Q: What is the target, and where does the binder sit?

A: It is alkylmercury lyase from Mycobacteriaceae. The binder, a nanobody, is modelled against a helix and the loop and strand that follow. All structures and outcomes here are computed, not measured.

Q: Here is the target: MRVEILSSSDCPNAAAAHELLVDCLAVLGIDTAIVERVGPFPSPSVLIDGTDVMCPDQPPTGDFCRLDLPTRELIFAALRRAVAAES

And the starting nanobody: QVQLQESGGGLVQAGDSLRLSCAASGRDADLPYMGWFRQAPGKEREFVAGISLYTGLLHYADFVKGRFTISRDNVKNTVYLQMNSLKPEDTAVYYCAAVRIVRTGGQIKLRRYWGQGTQVTVSS

The predicted pose of the binder on its target:
């Protein structure tokens, strides 16, 4: 699976999303590197296999700070689906 | 290098409780993520419970159903698994796991460490 976090500089929620993602991977025993991408993205965006966990039907386009964060439950659900798809 | 020492396993009867302990020691033993996995004979190792030691985030496998509780002792780099209402199906070797974070070149990698395991046997 491919795990990514997209961010723009100076967005207030990026660090919190990073901590949640790392925590979820650690707890689930997933040995995948997190690819960090900084640029003109909606920030923060957590992508599992190219899919934004908060907006799975939409590509992560735009350059703005998000006011909302993915929940732990959304990240777990996305990671568990990605693990199951690889079997 | 990190060493994980499990203790507290044993033979018990169905309905009994056990408490497992895992202590982390060695160089770089400041590990923000720890958890428990188990492996029954002929089965794959499966996740049981996990805790972030600096955020307090907890997670349990569905089969736990409130019977097990993970907790921590921040002073000793130790986590505990309190196992209540044990069933014969819980018979397995229980492994402690810990995760260290390494940042390299625009990537974050997780390095995982395993204990030797402690046997839990639940007779009917």
């Amino acid at each position: 699976m491919r795990v990514e976090i997209l961010s723009s500089s100076d967005c207030p929620n990026a660090a919190a999303a990073h901590e949640l993602l790392v925590d979820c991977l650690a707890v689930l025993g997933i040995d995948t590197a997190i690819v960090e991408r900084v640029g003109p993205f909606p920030s923060p965006s957590v992508l599992i296999d190219g899919t934004d966990v908060m907006c799975p039907d939409q590509p992560p386009t735009g350059d703005f700070c998000r006011l909302d964060l993915p929940t732990r439950e959304l990240i777990f659900a996305a990671l568990r689906r990605a693990v199951a798809a690889e079997s | 290098q990190v060493q994980l020492q499990e203790s507290g396993g044993g033979l018990v009867q169905a309905g009994d409780s056990l408490r497992l302990s895992c202590a982390a020691s060695g160089r770089d033993a400041d590990l923000p993520y720890m958890g428990w996995f188990r492996q029954a004979p002929g089965k794959e190792r499966e996740f049981v419970a996990g805790i972030s030691l600096y955020t307090g985030l907890l997670h349990y496998a569905d089969f736990v159903k409130g019977r097990f509780t993970i907790s921590r002792d921040n002073v000793k780099n130790t986590v505990y698994l309190q196992m209540n209402s044990l069933k014969p199906e819980d018979t397995a070797v229980y492994y402690c796991a810990a995760v260290r974070i390494v940042r390299t070149g625009g990537q974050i990698k997780l390095r995982r460490y395993w204990g030797q395991g402690t046997q839990v046997t639940v007779s009917s």

Numbering sequentially along each chain, what touches what?

A: The binder's CDR3 runs along the target's strand at I34 to E36 and reaches the helix at H18, V22, L25 and A26. The binder's Y33, F47 and H59 also meet that helix.

Q: The first swap is G106->N in CDR3, where glycine's backbone hydrogen-bonds to that of target E36. Is this mutant predicted to bind better than the start?

A: Yes, it's the better binder in the model, and it carries forward. Asparagine keeps the same backbone bond, so the contacts don't explain the gain.

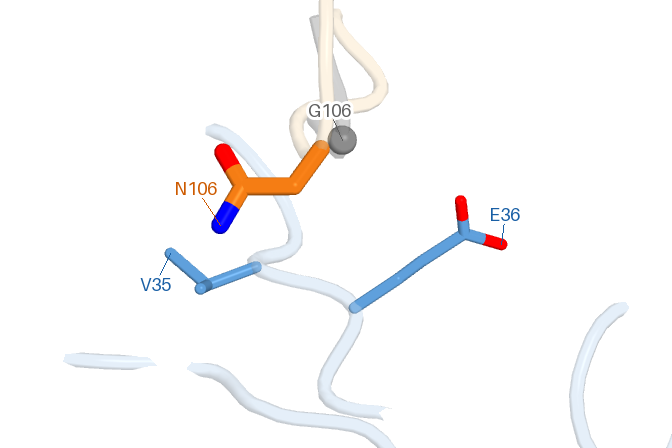
G106->N beside target V35 and E36, with the old residue gray, the new one orange and the target's residues blue. Throughout, dashed lines are the polar contacts of just the one model drawn; a bond that most other predictions lack is treated as absent in the text.

Q: In CDR3, L110 rests on target V22, L25 and A26. Where does L110->V stand against the best design so far?

A: Far behind in predicted binding, with no reliable placement on the target. Valine may be too short to reach the helix.

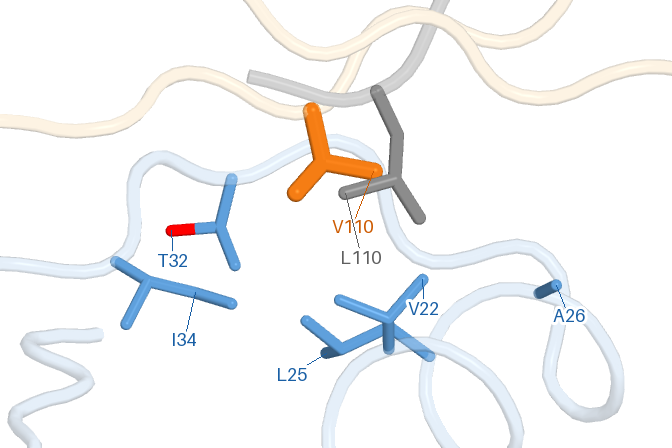
L110->V with target V22, L25, A26, T32 and I34.

Q: CDR3's I108 lies against target H18 and E36 and pairs backbones with I34. Does I108->Y weaken binding?

A: Yes, it's predicted to be weaker. The pose is uncertain, so contacts offer no explanation; this design may accommodate the ring poorly.

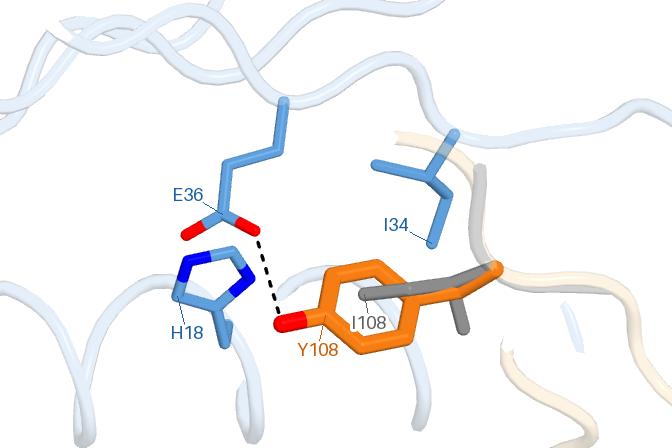
I108->Y with target H18, I34 and E36.

Q: V99 in CDR3 touches target A26. True or false: with V99->D, the nanobody no longer binds as well.

A: True, it's expected to bind less well. Aspartate only grazes A26, and the binder's I101 loses target V22, despite new contacts elsewhere. A charge probably suits this nonpolar spot poorly.

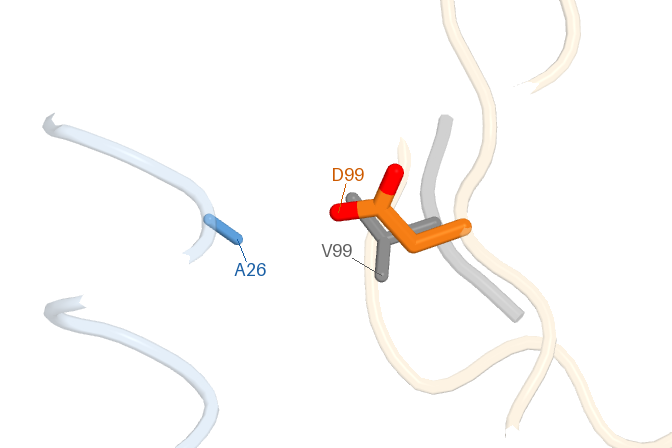
V99->D with target A26.

Q: CDR2's L57 has no stable contact at this stage, while CDR3's R112 touches target G29 and forms a salt bridge with D31. Is L57->E with R112->L better?

A: No, it's a poorer binder by prediction, without a dependable pose. Leucine cannot form that salt bridge, but either swap could be responsible.

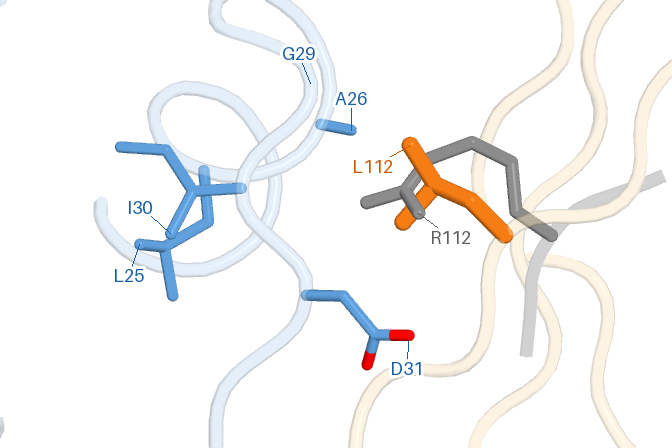
R112->L with target L25, A26, G29, I30 and D31.

Q: Where does V99->L stand, replacing the valine against target A26?

A: Behind the best design so far in the model, with no convincing pose. Since aspartate also loses, the site seems to want something both compact and nonpolar.

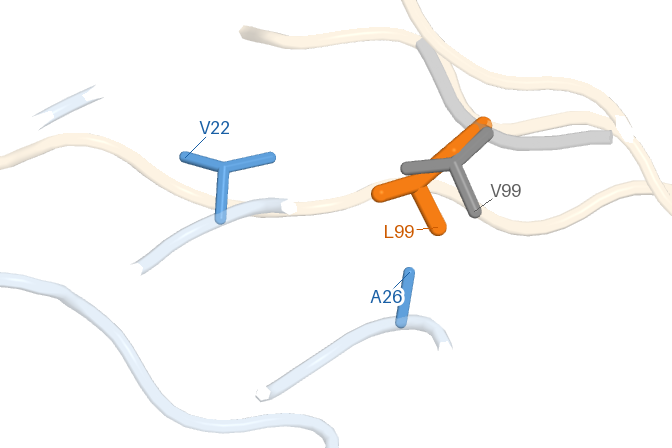
V99->L with target V22 and A26.

Q: Does I108->F, replacing the isoleucine against target H18 and E36, make a weaker binder?

A: Yes, weaker as computed, and the pose is unsettled. As with tyrosine, this design may struggle to seat a ring there.

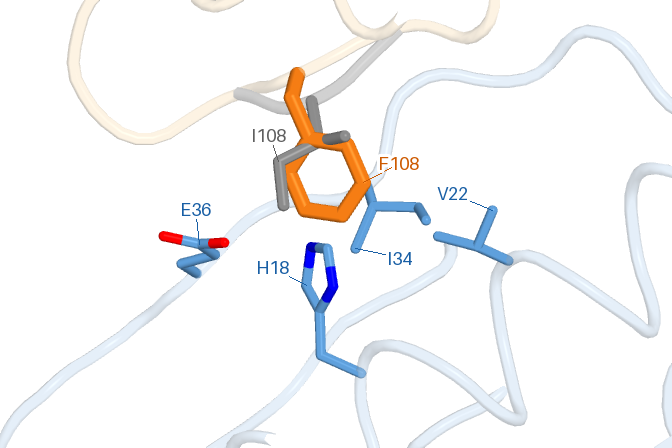
I108->F with target H18, V22, I34 and E36.

Q: CDR1's D30 has no lasting contact, and CDR2's T55 just brushes target E19. True or false: D30->N with T55->S binds less well.

A: False; predicted binding improves, and both swaps join N106. N30 still has no regular partner, and S55 skims target E19 and D23. The binder's S52 gains a hydrogen bond to D23, while its Y33 shifts toward target A26 and V27. That resettling may help, though neither swap is isolated.

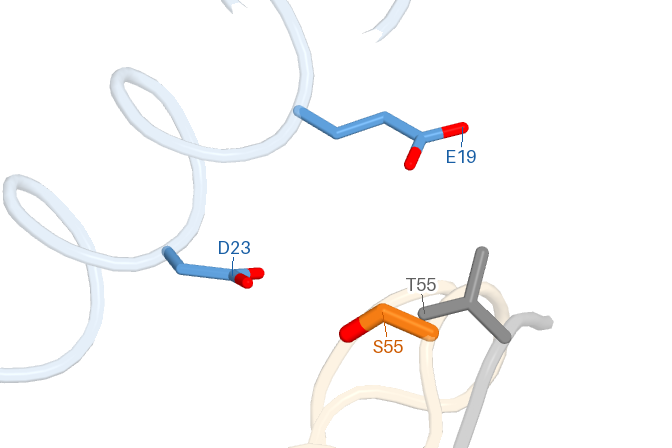
T55->S with target E19 and D23.

Q: The binder's L57 now grazes target R72. Is L57->E alone an improvement?

A: No, it's modelled as a poorer binder. Glutamate forms a salt bridge with R72 but sits near the target's acidic D23, and repulsion plausibly outweighs the attraction.

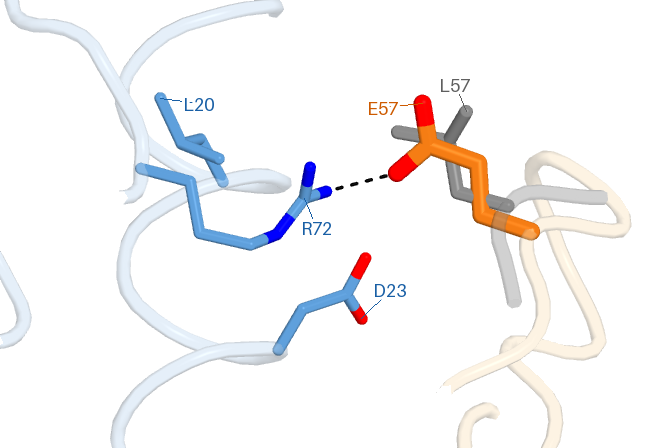
L57->E with target L20, D23 and R72.

Q: The binder's I108 still meets target H18, I34 and E36. Where does I108->Y stand on this background?

A: Behind in predicted binding. Tyrosine keeps those contacts and adds a hydrogen bond to E36, so the contacts leave the loss unexplained.

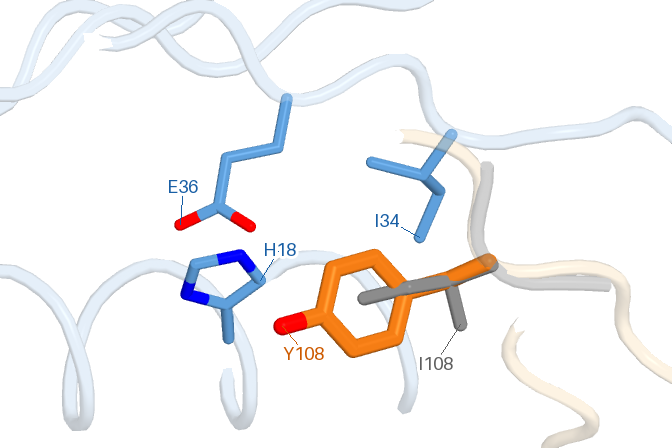
I108->Y beside target H18, I34 and E36.

Q: CDR2's Y54 leans on target E19, and CDR3's Q107 on target A33. Does Y54->S with Q107->I weaken binding?

A: Not weaker; predicted stronger, in fact, and both are kept. S54 makes no consistent contact, while I107 lies against target V35. Isoleucine favors strands and nonpolar neighbors, which may help, but the credit belongs to the pair.

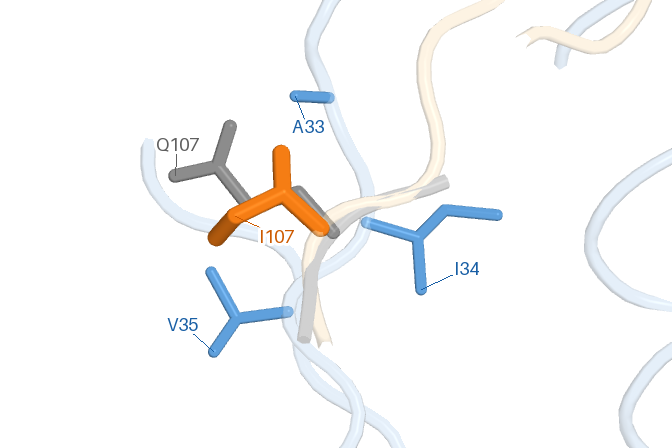
Q107->I with target A33, I34 and V35.

Q: The binder's R112 now hydrogen-bonds to the backbone of target L25 and A26, touches A26 and G29, and pairs charges with D31. True or false: R112->T binds less well.

A: False; it's expected to bind about as well, and arginine stays. Threonine hydrogen-bonds to D31, while the binder's L110 gains a backbone bond to target T32 and contact with I34, perhaps offsetting the lost salt bridge.

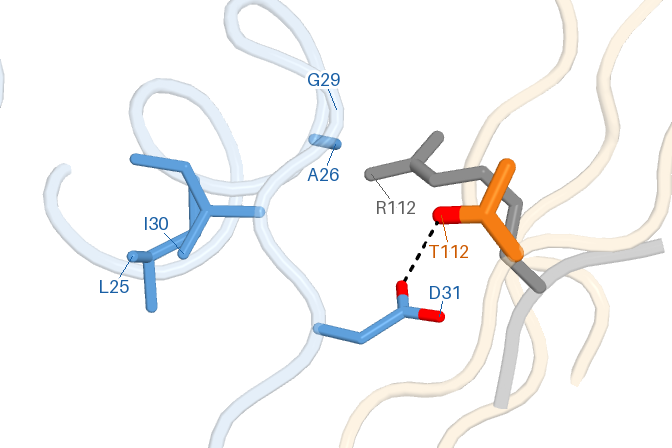
R112->T with target L25, A26, G29, I30 and D31.

Q: CDR1's Y33 covers target V22, D23 and A26 and hydrogen-bonds to D23. Is the Y33->F mutant better?

A: Yes, it's the better predicted binder and becomes the best design so far. Phenylalanine covers D23, A26 and V27, and the binder's H59 now hydrogen-bonds to D23. The hydroxyl seems dispensable, with a plain ring suiting the helix's nonpolar patch.

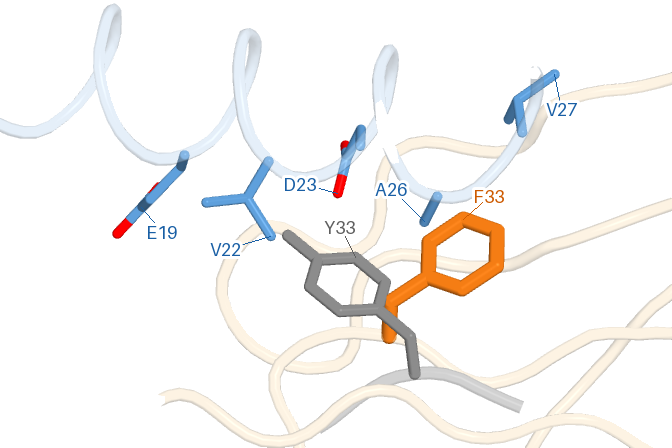
Y33->F with target E19, V22, D23, A26 and V27.

Q: With the binder's I108 still against target H18 and E36 and paired with I34, where does I108->Y stand now?

A: Ahead in the prediction, so it is kept. Tyrosine retains those contacts and hydrogen-bonds to E36. The binder's L110 gains target I34, while its R103 loses the E36 salt bridge and its I107 loses V35. Tyrosine's own contacts match those in the previous, losing I108->Y mutant, so the reversal presumably depends on some combination of the intervening Y54->S, Q107->I and Y33->F.

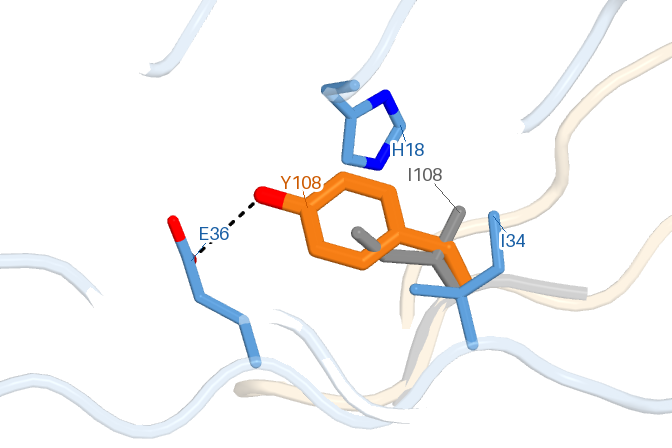
I108->Y near target H18, I34 and E36.

Q: CDR3's I101 sits on target V22. Does I101->V make a weaker binder?

A: Not weaker, just about equivalent in the model, so isoleucine stays. Valine still reaches V22, suggesting the extra carbon matters little.

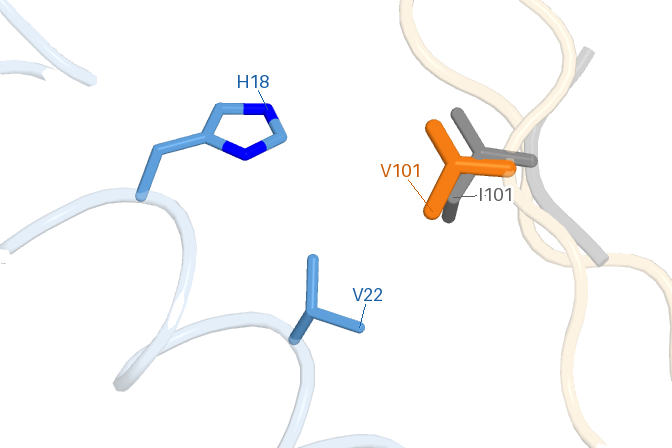
I101->V with target H18 and V22.

Q: CDR2's S55 lightly touches target E19. True or false: S55->N binds less well.

A: False; computed binding is about level, and serine stays. The binder's N55 and S52 both gain hydrogen bonds to target D23, which may merely replace bonds to water.

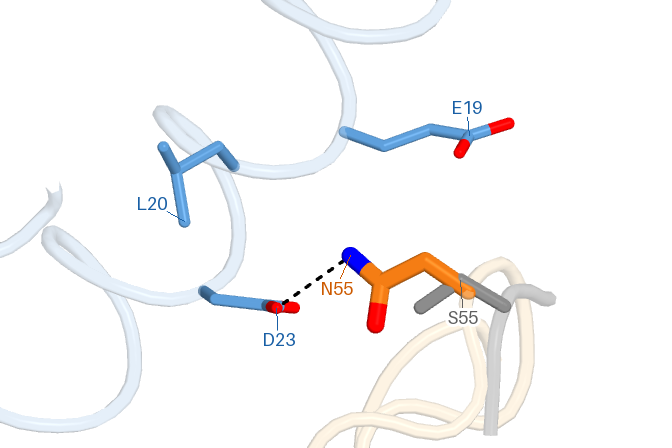
S55->N with target E19, L20 and D23.

Q: Which design is best overall?

A: The one carrying D30->N, Y33->F, Y54->S, T55->S, G106->N, Q107->I and I108->Y. It is predicted to bind far better than the start, with a confidently modelled interface: QVQLQESGGGLVQAGDSLRLSCAASGRDANLPFMGWFRQAPGKEREFVAGISLSSGLLHYADFVKGRFTISRDNVKNTVYLQMNSLKPEDTAVYYCAAVRIVRTGNIYKLRRYWGQGTQVTVSS

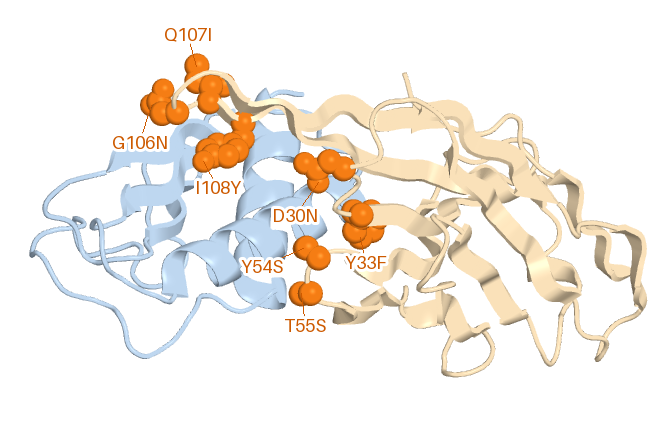
The final complex, with the target pale blue, the binder pale orange and side chains differing from the start as orange spheres.

Q: What does this target want from a binder?

A: The predictions favor nonpolar cover for the target's helix from V22 to V27. On the binder, that means phenylalanine at 33, compact valine at 99, isoleucine or valine at 101, and leucine at 110, with F47 and H59 alongside.

They also favor backbone pairing with the target's strand through binder positions 106 and 108. Asparagine suits 106, while tyrosine beats isoleucine at 108 only in the final background. At binder position 112, either arginine or threonine supplies a polar partner for target D31.

They disfavor shortening binder position 110 to valine, aspartate or leucine at 99, glutamate at 57 near target D23, and rings at 108 in the earlier backgrounds. An added hydrogen bond or salt bridge does not by itself ensure better predicted binding.